Substitutions in a minibinder against a DUF2513 domain-containing protein

The binder covered a surface of the DUF2513 domain-containing protein made of a leucine-rich loop, a short helical stretch with polar and acidic side chains, and neighbouring strands bearing several tyrosines. Every structure and outcome here was computed, and none came from an assay.

Target sequence: MKLNHDCIRAVLLELEDRLSLNGLLLPNDLEAFNSYQKFGEDEFIYCLDKLIEAGFLVGYIQRLDDSIYTYSVSSITWNGHEYLDTIRDNKVWHDSKKIASKFTSVSLSLMSEIASKVILKSLHLDEL

Starting minibinder, 63 residues: QKEEIIEAMEAAIKLLKDNGLLDAAEEIKDELEEFKKTGDPKLAKQMMKQFVAVAIYFWQKNQ

Predicted complex (target, then binder):
């Protein structure tokens, strides 16, 4: 399954809105997300799995016979917040996707670097 | 069958409350009340997914 960066961004933004300091989002909570409805179950769960694997979320996915049985999210990590802040702005995100479209495939790492450089360019800091 | 599921879930909710997981216990209790009204087996499955998710969270938090 190919990583959908629009889904990743939408999931992170919605998690920031829904999570509290000592919160826990259970399957019912997560399945009510606008991003769950927009991208569908498989895409949404795949994005959660990759965000947890990459260390952007504290969460858990329990498998049963190679199928996902249950899952939860308890926080966005420091690295997750750093990435979210980079891609939050709609113009930065649009411009980052434009650059990323020149490549066959873009990792979360590379998307983060692209978005950071887009910000620096918009602030004229790439000349320092 | 329905009564067995209700008893099991009431015990699970009590376990969550006894361990300070009050928000999760309340959410699952609301689902149980809906199951009591409808008997919907999909709701029973969802309650179990909910309980297992919070149990894993609690176990990991206490590692």
């Amino acid at each position: 399954m190919k990583l959908n960066h629009d889904c990743i961004r939408a999931v992170l933004l919605e998690l920031e809105d829904r999570l509290s300091l000592n919160g826990l989002l259970l399957p019912n909570d997560l399945e009510a997300f606008n991003s769950y409805q927009k991208f569908g179950e498989d895409e949404f769960i795949y994005c959660l799995d990759k965000l947890i694997e990459a260390g952007f979320l504290v969460g858990y996915i329990q498998r049963l016979d190679d199928s996902i049985y249950t899952y939860s999210v308890s926080s966005i990590t420091w690295n997750g917040h750093e990435y979210l802040d980079t891609i939050r702005d709609n113009k930065v995100w649009h411009d980052s996707k434009k650059i990323a479209s020149k490549f066959t495939s873009v990792s979360l790492s590379l998307m983060s670097e692209i978005a950071s450089k887009v910000i620096l360019k918009s602030l004229h800091l790439d000349e320092l | 069958q329905k009564e067995e599921i209700i008893e099991a879930m009431e015990a699970a909710i009590k376990l969550l409350k006894d361990n300070g997981l009050l928000d999760a216990a309340e959410e699952i209790k609301d689902e149980l009340e809906e199951f009591k009204k409808t008997g919907d087996p999909k709701l029973a499955k969802q309650m179990m997914k909910q309980f297992v998710a919070v149990a894993i969270y609690f176990w990991q938090k206490n590692q």

In the starting model, the binder's third helix made most of the contacts. Its Gln46 and Gln50 hydrogen bonded to target Asn28, while its Ala53, Val54 and Tyr57 lay across target Pro27, Leu26 and Leu24. The second helix supplied another hydrogen bond to target Asn28. Each round was built on and compared with the best design so far, called the reference.

Round 1 changed isoleucine 56 to histidine in the third helix, which made for a better predicted binder. The isoleucine had rested against target Tyr60 and Gln62, and the histidine kept only Tyr60. Elsewhere, binder Leu21 gained contact with target Gly23 and Leu24, and binder Ile28 with target Leu26, while binder Gln60 left target Tyr60. A polar ring may suit the tyrosine, though the gain could also have come from closer seating on the loop. This became the reference.

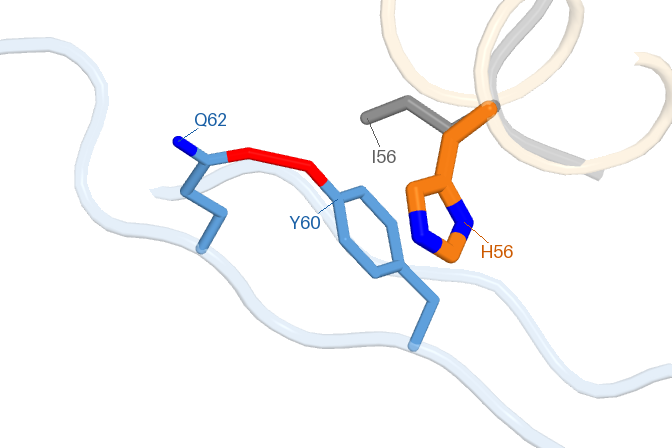
Isoleucine 56 to histidine, with the old side chain in gray, the new one in orange, and target Tyr60 and Gln62 in blue. Each close-up shows one of several predicted models, with close polar atoms joined by dashes; the description keeps to bonds found in a majority of the models.

In round 2, changing glutamate 31 to arginine in the binder's second helix greatly decreased its predicted affinity. The glutamate had hydrogen bonded to target Asn28, whereas the variant could not be placed reliably. Arginine cannot accept a hydrogen bond as a carboxylate does, which may have been the cost.

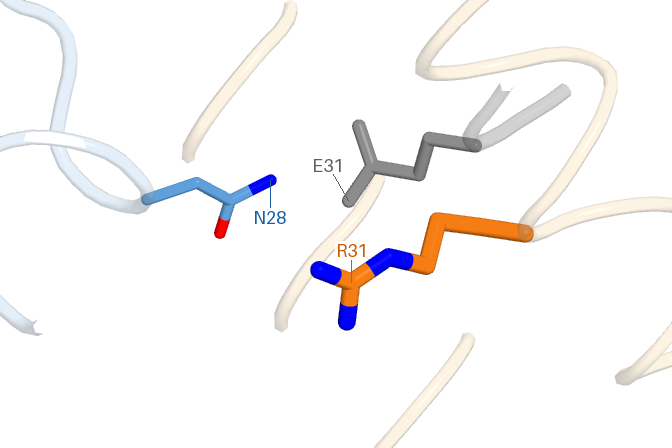
Binder glutamate 31 to arginine, beside target Asn28.

With glutamine 50 to aspartate in round 3, the modelled association seemed to deteriorate sharply. This third-helix glutamine had lain against target Asn28 and bonded to its backbone. No dependable arrangement emerged for the variant, but a new negative charge near target Asp29 and Glu31 was a plausible liability.

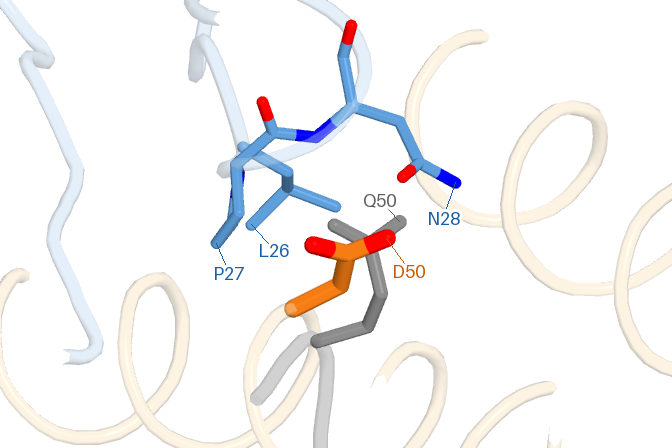
Glutamine 50 to aspartate, laid onto the earlier pose, with target Leu26, Pro27 and Asn28.

For the glutamine 46 to serine variant of round 4, binding was expected to deteriorate. From the third helix, the glutamine had hydrogen bonded to both Asn28 and Glu31 of the target. Serine kept only the bond to Asn28, probably being too short to bridge the pair.

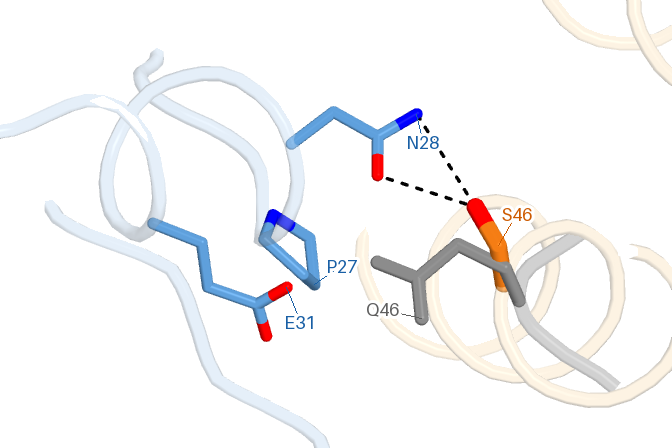
Glutamine 46 to serine, with target Pro27, Asn28 and Glu31.

Predicted affinity for alanine 53 to aspartate, in round 5, went down steeply. The alanine, on the third helix, had grazed target Leu26, Pro27, Thr70, Tyr71 and Ser72. The variant found no convincing placement, suggesting that this recess between loop and strand had little room for more than a methyl group.

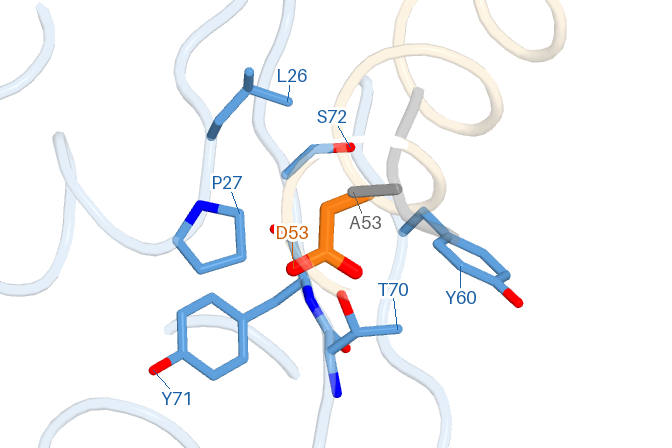
Alanine 53 to aspartate, laid onto the earlier pose, among target Leu26, Pro27, Tyr60 and Thr70 to Ser72.

In round 6, the binder bearing alanine 24 to glutamate and valine 52 to lysine outperformed the reference in the prediction. On the second helix, the alanine had only brushed target Leu24 and Leu26, while the longer glutamate lay against Leu24 and hydrogen bonded to its backbone. On the third helix, position 52 exchanged target Thr70 for Leu64, which lysine's long hydrocarbon stem could suit. Binder Leu21 lost touch with target Leu24. Neither substitution could be credited alone, and both entered the reference.

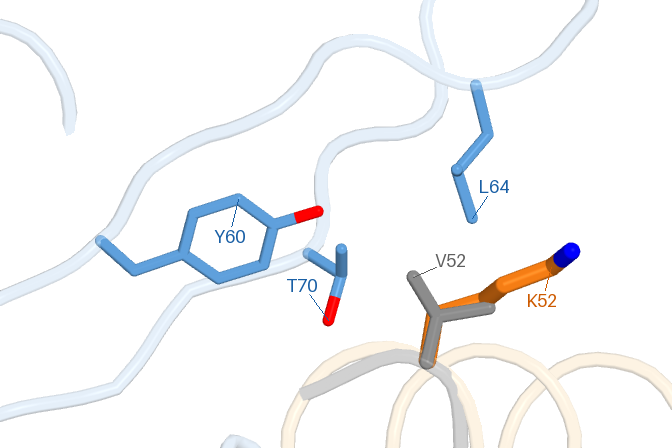
Valine 52 to lysine, with target Tyr60, Leu64 and Thr70.

Round 7, valine 54 to isoleucine, made for a far worse predicted binder. Either third-helix side chain met target Leu26, but in the variant binder Leu21 lost target Gly23, and binder Glu24 lost its hold on target Leu24. New contacts from binder Glu27 to target Asn28 and from binder Lys49 to target Tyr69 and Tyr71 did not compensate. The extra carbon may have levered the binder off the loop.

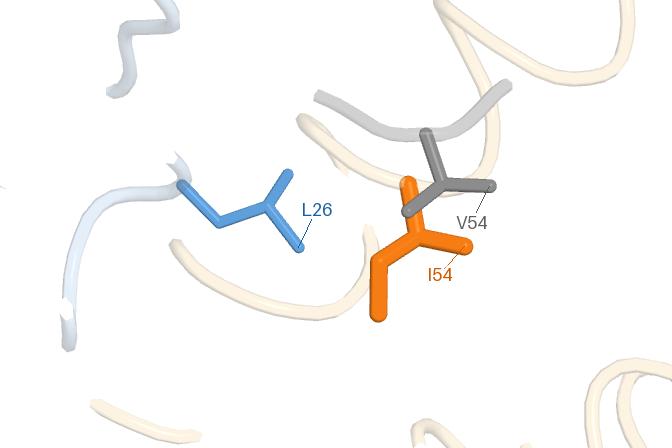
Valine 54 to isoleucine, beside target Leu26.

Introducing glutamate 31 to arginine into the updated binder in round 8 greatly decreased its computed affinity. The arginine only skimmed target Asn28, without the glutamate's hydrogen bond, which supported the earlier inference. Contacts along the target's strands were reshuffled, and binder Leu21 and Glu24 no longer lay snugly against the loop.

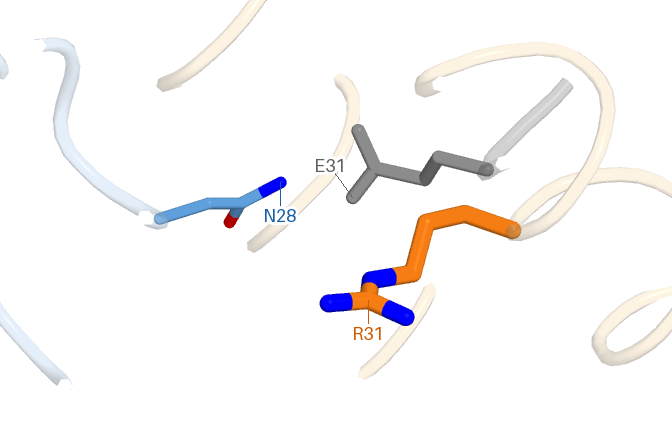
Binder glutamate 31 to arginine, with target Asn28.

With glutamate 3 to glutamine and glutamine 50 to aspartate in round 9, the modelled association seemed to deteriorate badly. Position 3, in the first helix, had no lasting target contact in either form. Binder Asp50 kept the backbone bond to target Asn28, but binder Glu31 and Gln46 lost their hydrogen bonds to that residue. The contacts cast suspicion on the aspartate, although this round did not separate the two.

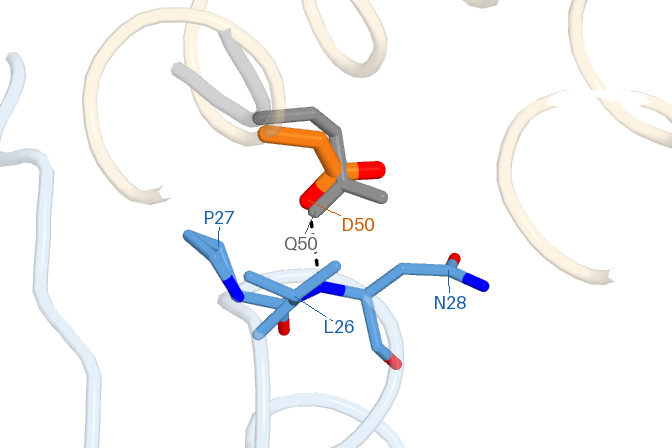
Glutamine 50 to aspartate, with target Leu26, Pro27 and Asn28.

For glutamine 50 to aspartate alone, in round 10, binding was expected to deteriorate severely, so the aspartate was enough to do the damage. It retained the backbone bond to target Asn28 and leaned on target Leu26. However, binder Gln46 lost its bond to target Asn28, and binder Leu21 and Lys49 drew away from target Gly23 and Thr70, respectively. The shorter, charged side chain apparently kept its own bond at its neighbours' expense.

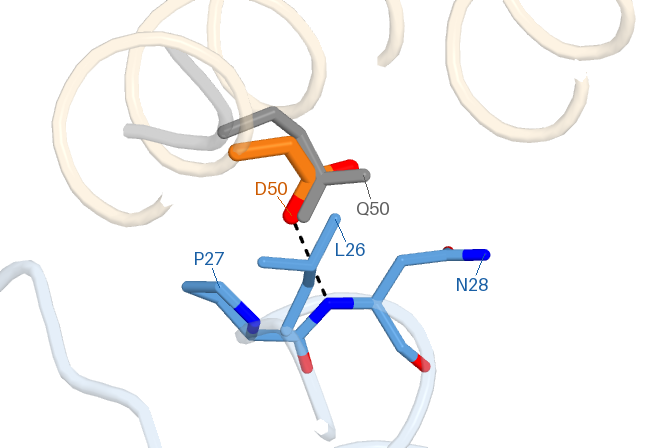
Glutamine 50 to aspartate, beside target Leu26 to Asn28.

Predicted affinity for lysine 52 to arginine, in round 11, stayed about the same. Both long, positive side chains rested against target Leu64 and seemed interchangeable there. The reference kept lysine.

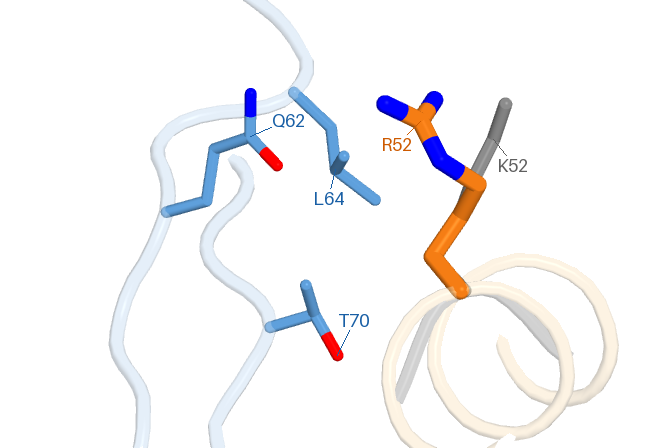
Lysine 52 to arginine, with target Gln62, Leu64 and Thr70.

In round 12, the binder bearing valine 54 to tyrosine fell far short of the reference in predicted binding. The ring reached target Leu24 as well as Leu26, yet binder Leu21 and Glu24 lost the loop, just as with isoleucine. Added bulk here appeared to displace more than it contributed.

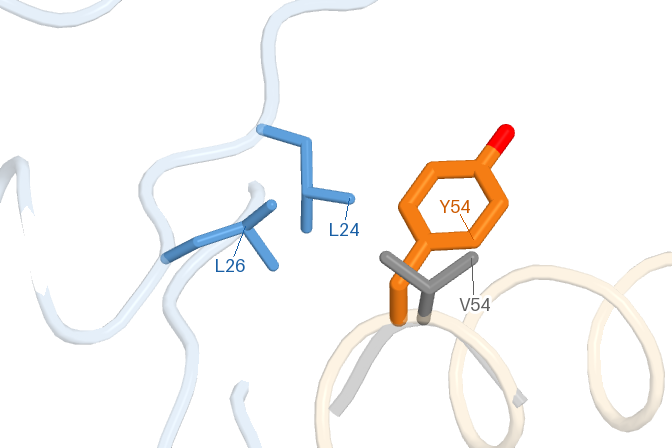
Valine 54 to tyrosine, with target Leu24 and Leu26.

Round 13, glutamate 27 to aspartate in the second helix, made for a worse predicted binder. The glutamate had sat near the like charge of target Asp29, and the shorter side chain made no persistent contact. Withdrawing that charge might have been expected to help, so the contacts did not explain the result.

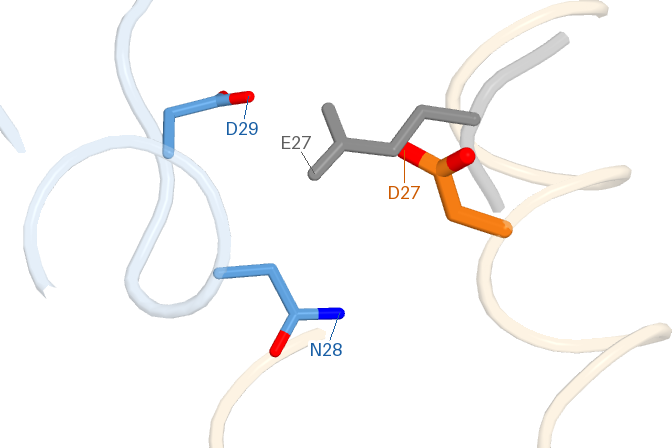
Glutamate 27 to aspartate, with target Asn28 and Asp29.

Introducing lysine 45 to valine and alanine 53 to glutamate in round 14 greatly decreased predicted affinity. These third-helix residues had contacted target Ile68 and Pro27, respectively, and the variant had no trustworthy placement. Crowding at position 53 would agree with round 5, but losing the lysine could also have mattered.

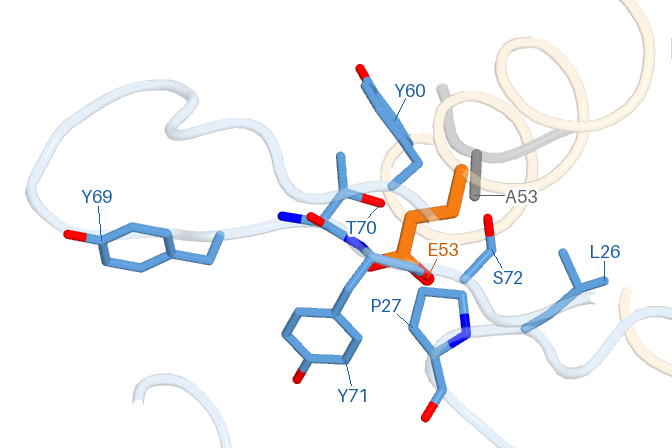
Alanine 53 to glutamate, laid onto the earlier pose, among target Leu26, Pro27, Tyr60 and Tyr69 to Ser72.

With glutamate 24 to tyrosine and alanine 53 to isoleucine in round 15, the modelled association seemed to deteriorate drastically. The pair removed the carboxylate bonded to the backbone of target Leu24 and put a branched side chain where alanine had met target Pro27. No reliable complex resulted, and either change could have been responsible.

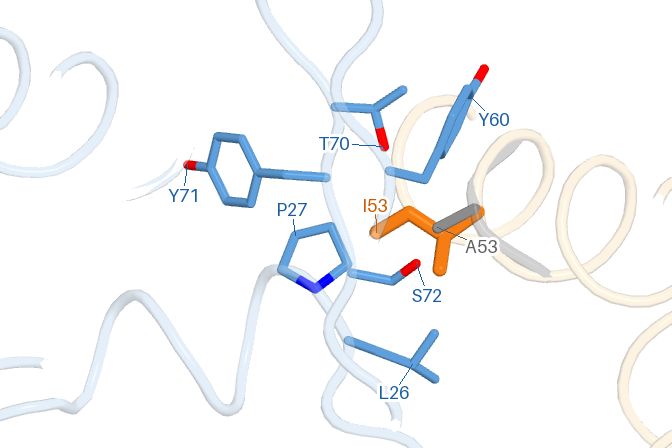
Alanine 53 to isoleucine, laid onto the earlier pose, among target Leu26, Pro27, Tyr60 and Thr70 to Ser72.

For the aspartate 23 to arginine variant of round 16, binding was expected to improve. The aspartate, on the second helix, had made no consistent contact. Arginine formed a salt bridge with target Asp29 and a hydrogen bond to the backbone of target Leu24, although binder Lys49 sat less closely against target Thr70. Length and positive charge probably let it engage both the loop and the acidic stretch. This became the reference.

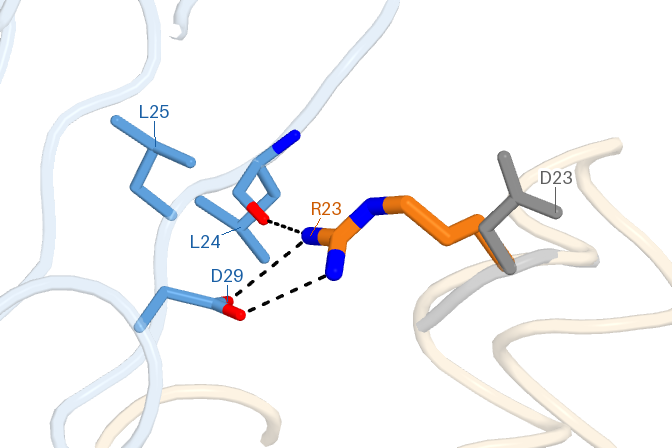
Aspartate 23 to arginine, with target Leu24, Leu25 and Asp29.

Predicted affinity for the round 17 binder, with glutamate 31 to arginine and tryptophan 59 to aspartate, went down. The arginine lay against target Asn28 but again lacked the hydrogen bond, while binder Gln50 gained contact with target Pro27. Position 59, on the third helix, had no regular contact before or after. The drop was milder than with arginine alone, but the reference had changed too, so the aspartate could not be credited.

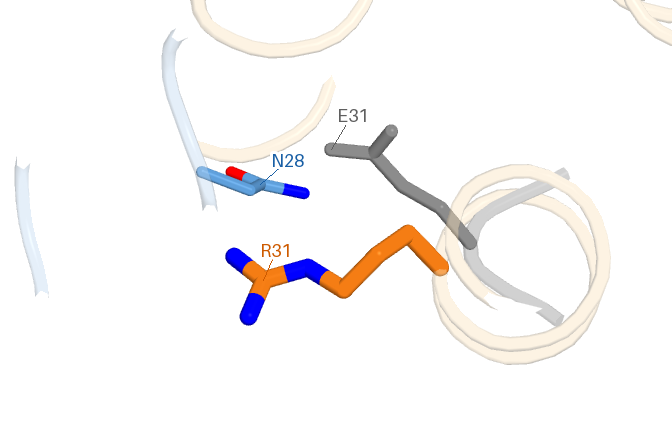
Binder glutamate 31 to arginine, next to target Asn28.

In round 18, the binder bearing tyrosine 57 to histidine was predicted to underperform the reference by a wide margin. The smaller third-helix ring still met target Leu24, and binder Lys49 settled back against target Thr70, but binder Leu21 and Glu24 lost their loop contacts. The larger, more hydrophobic tyrosine may have helped seat that whole edge.

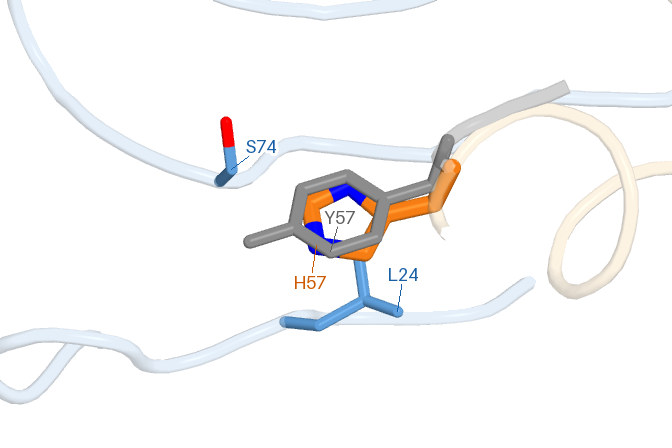
Tyrosine 57 to histidine, with target Leu24 and Ser74.

Round 19, leucine 21 to aspartate in a binder loop, made for a worse predicted binder. The leucine had covered target Gly23, whereas the aspartate only grazed target Asn22. The backbone exposed at a glycine probably suited a nonpolar cover better than a short, charged group.

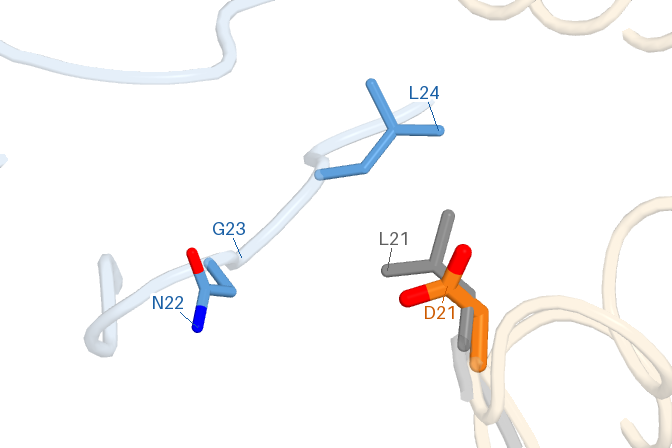
Leucine 21 to aspartate, with target Asn22, Gly23 and Leu24.

The best design overall came from round 16 and carried aspartate 23 to arginine, alanine 24 to glutamate, valine 52 to lysine and isoleucine 56 to histidine. It was predicted to bind far better than the start, with a confidently modelled interface.

Final sequence: QKEEIIEAMEAAIKLLKDNGLLREAEEIKDELEEFKKTGDPKLAKQMMKQFKAVAHYFWQKNQ

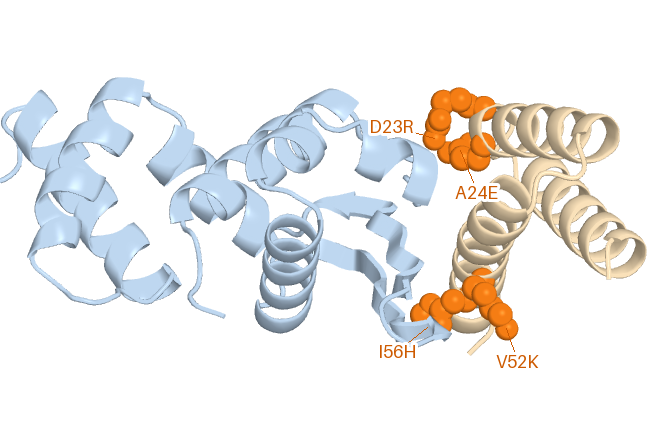
The whole final complex, with the target in pale blue, the binder in pale orange and the side chains that differ from the start as orange spheres.

The predictions favored a binder that held the target's Gly23 to Leu26 loop and its Asn28 together. At the loop, that meant a nonpolar Leu21, a hydrogen-bonding Glu24 and a large aromatic Tyr57 on the binder, plus a long, positive Arg23 that also reached target Asp29. Around target Asn28, they favored binder Glu31, Gln46 and Gln50, polar side chains long enough to bond to it at once. Toward the strands, binder His56 suited target Tyr60, and either lysine or arginine at binder position 52 served against target Leu64.

At the centre, the predictions favored keeping binder Ala53 and Val54 small. Besides added bulk there, they disfavored arginine at binder position 31, aspartate at 21, 27 or 50, serine at 46 and histidine at 57. Keeping a local contact was not enough when neighbouring residues lost their hold on the loop.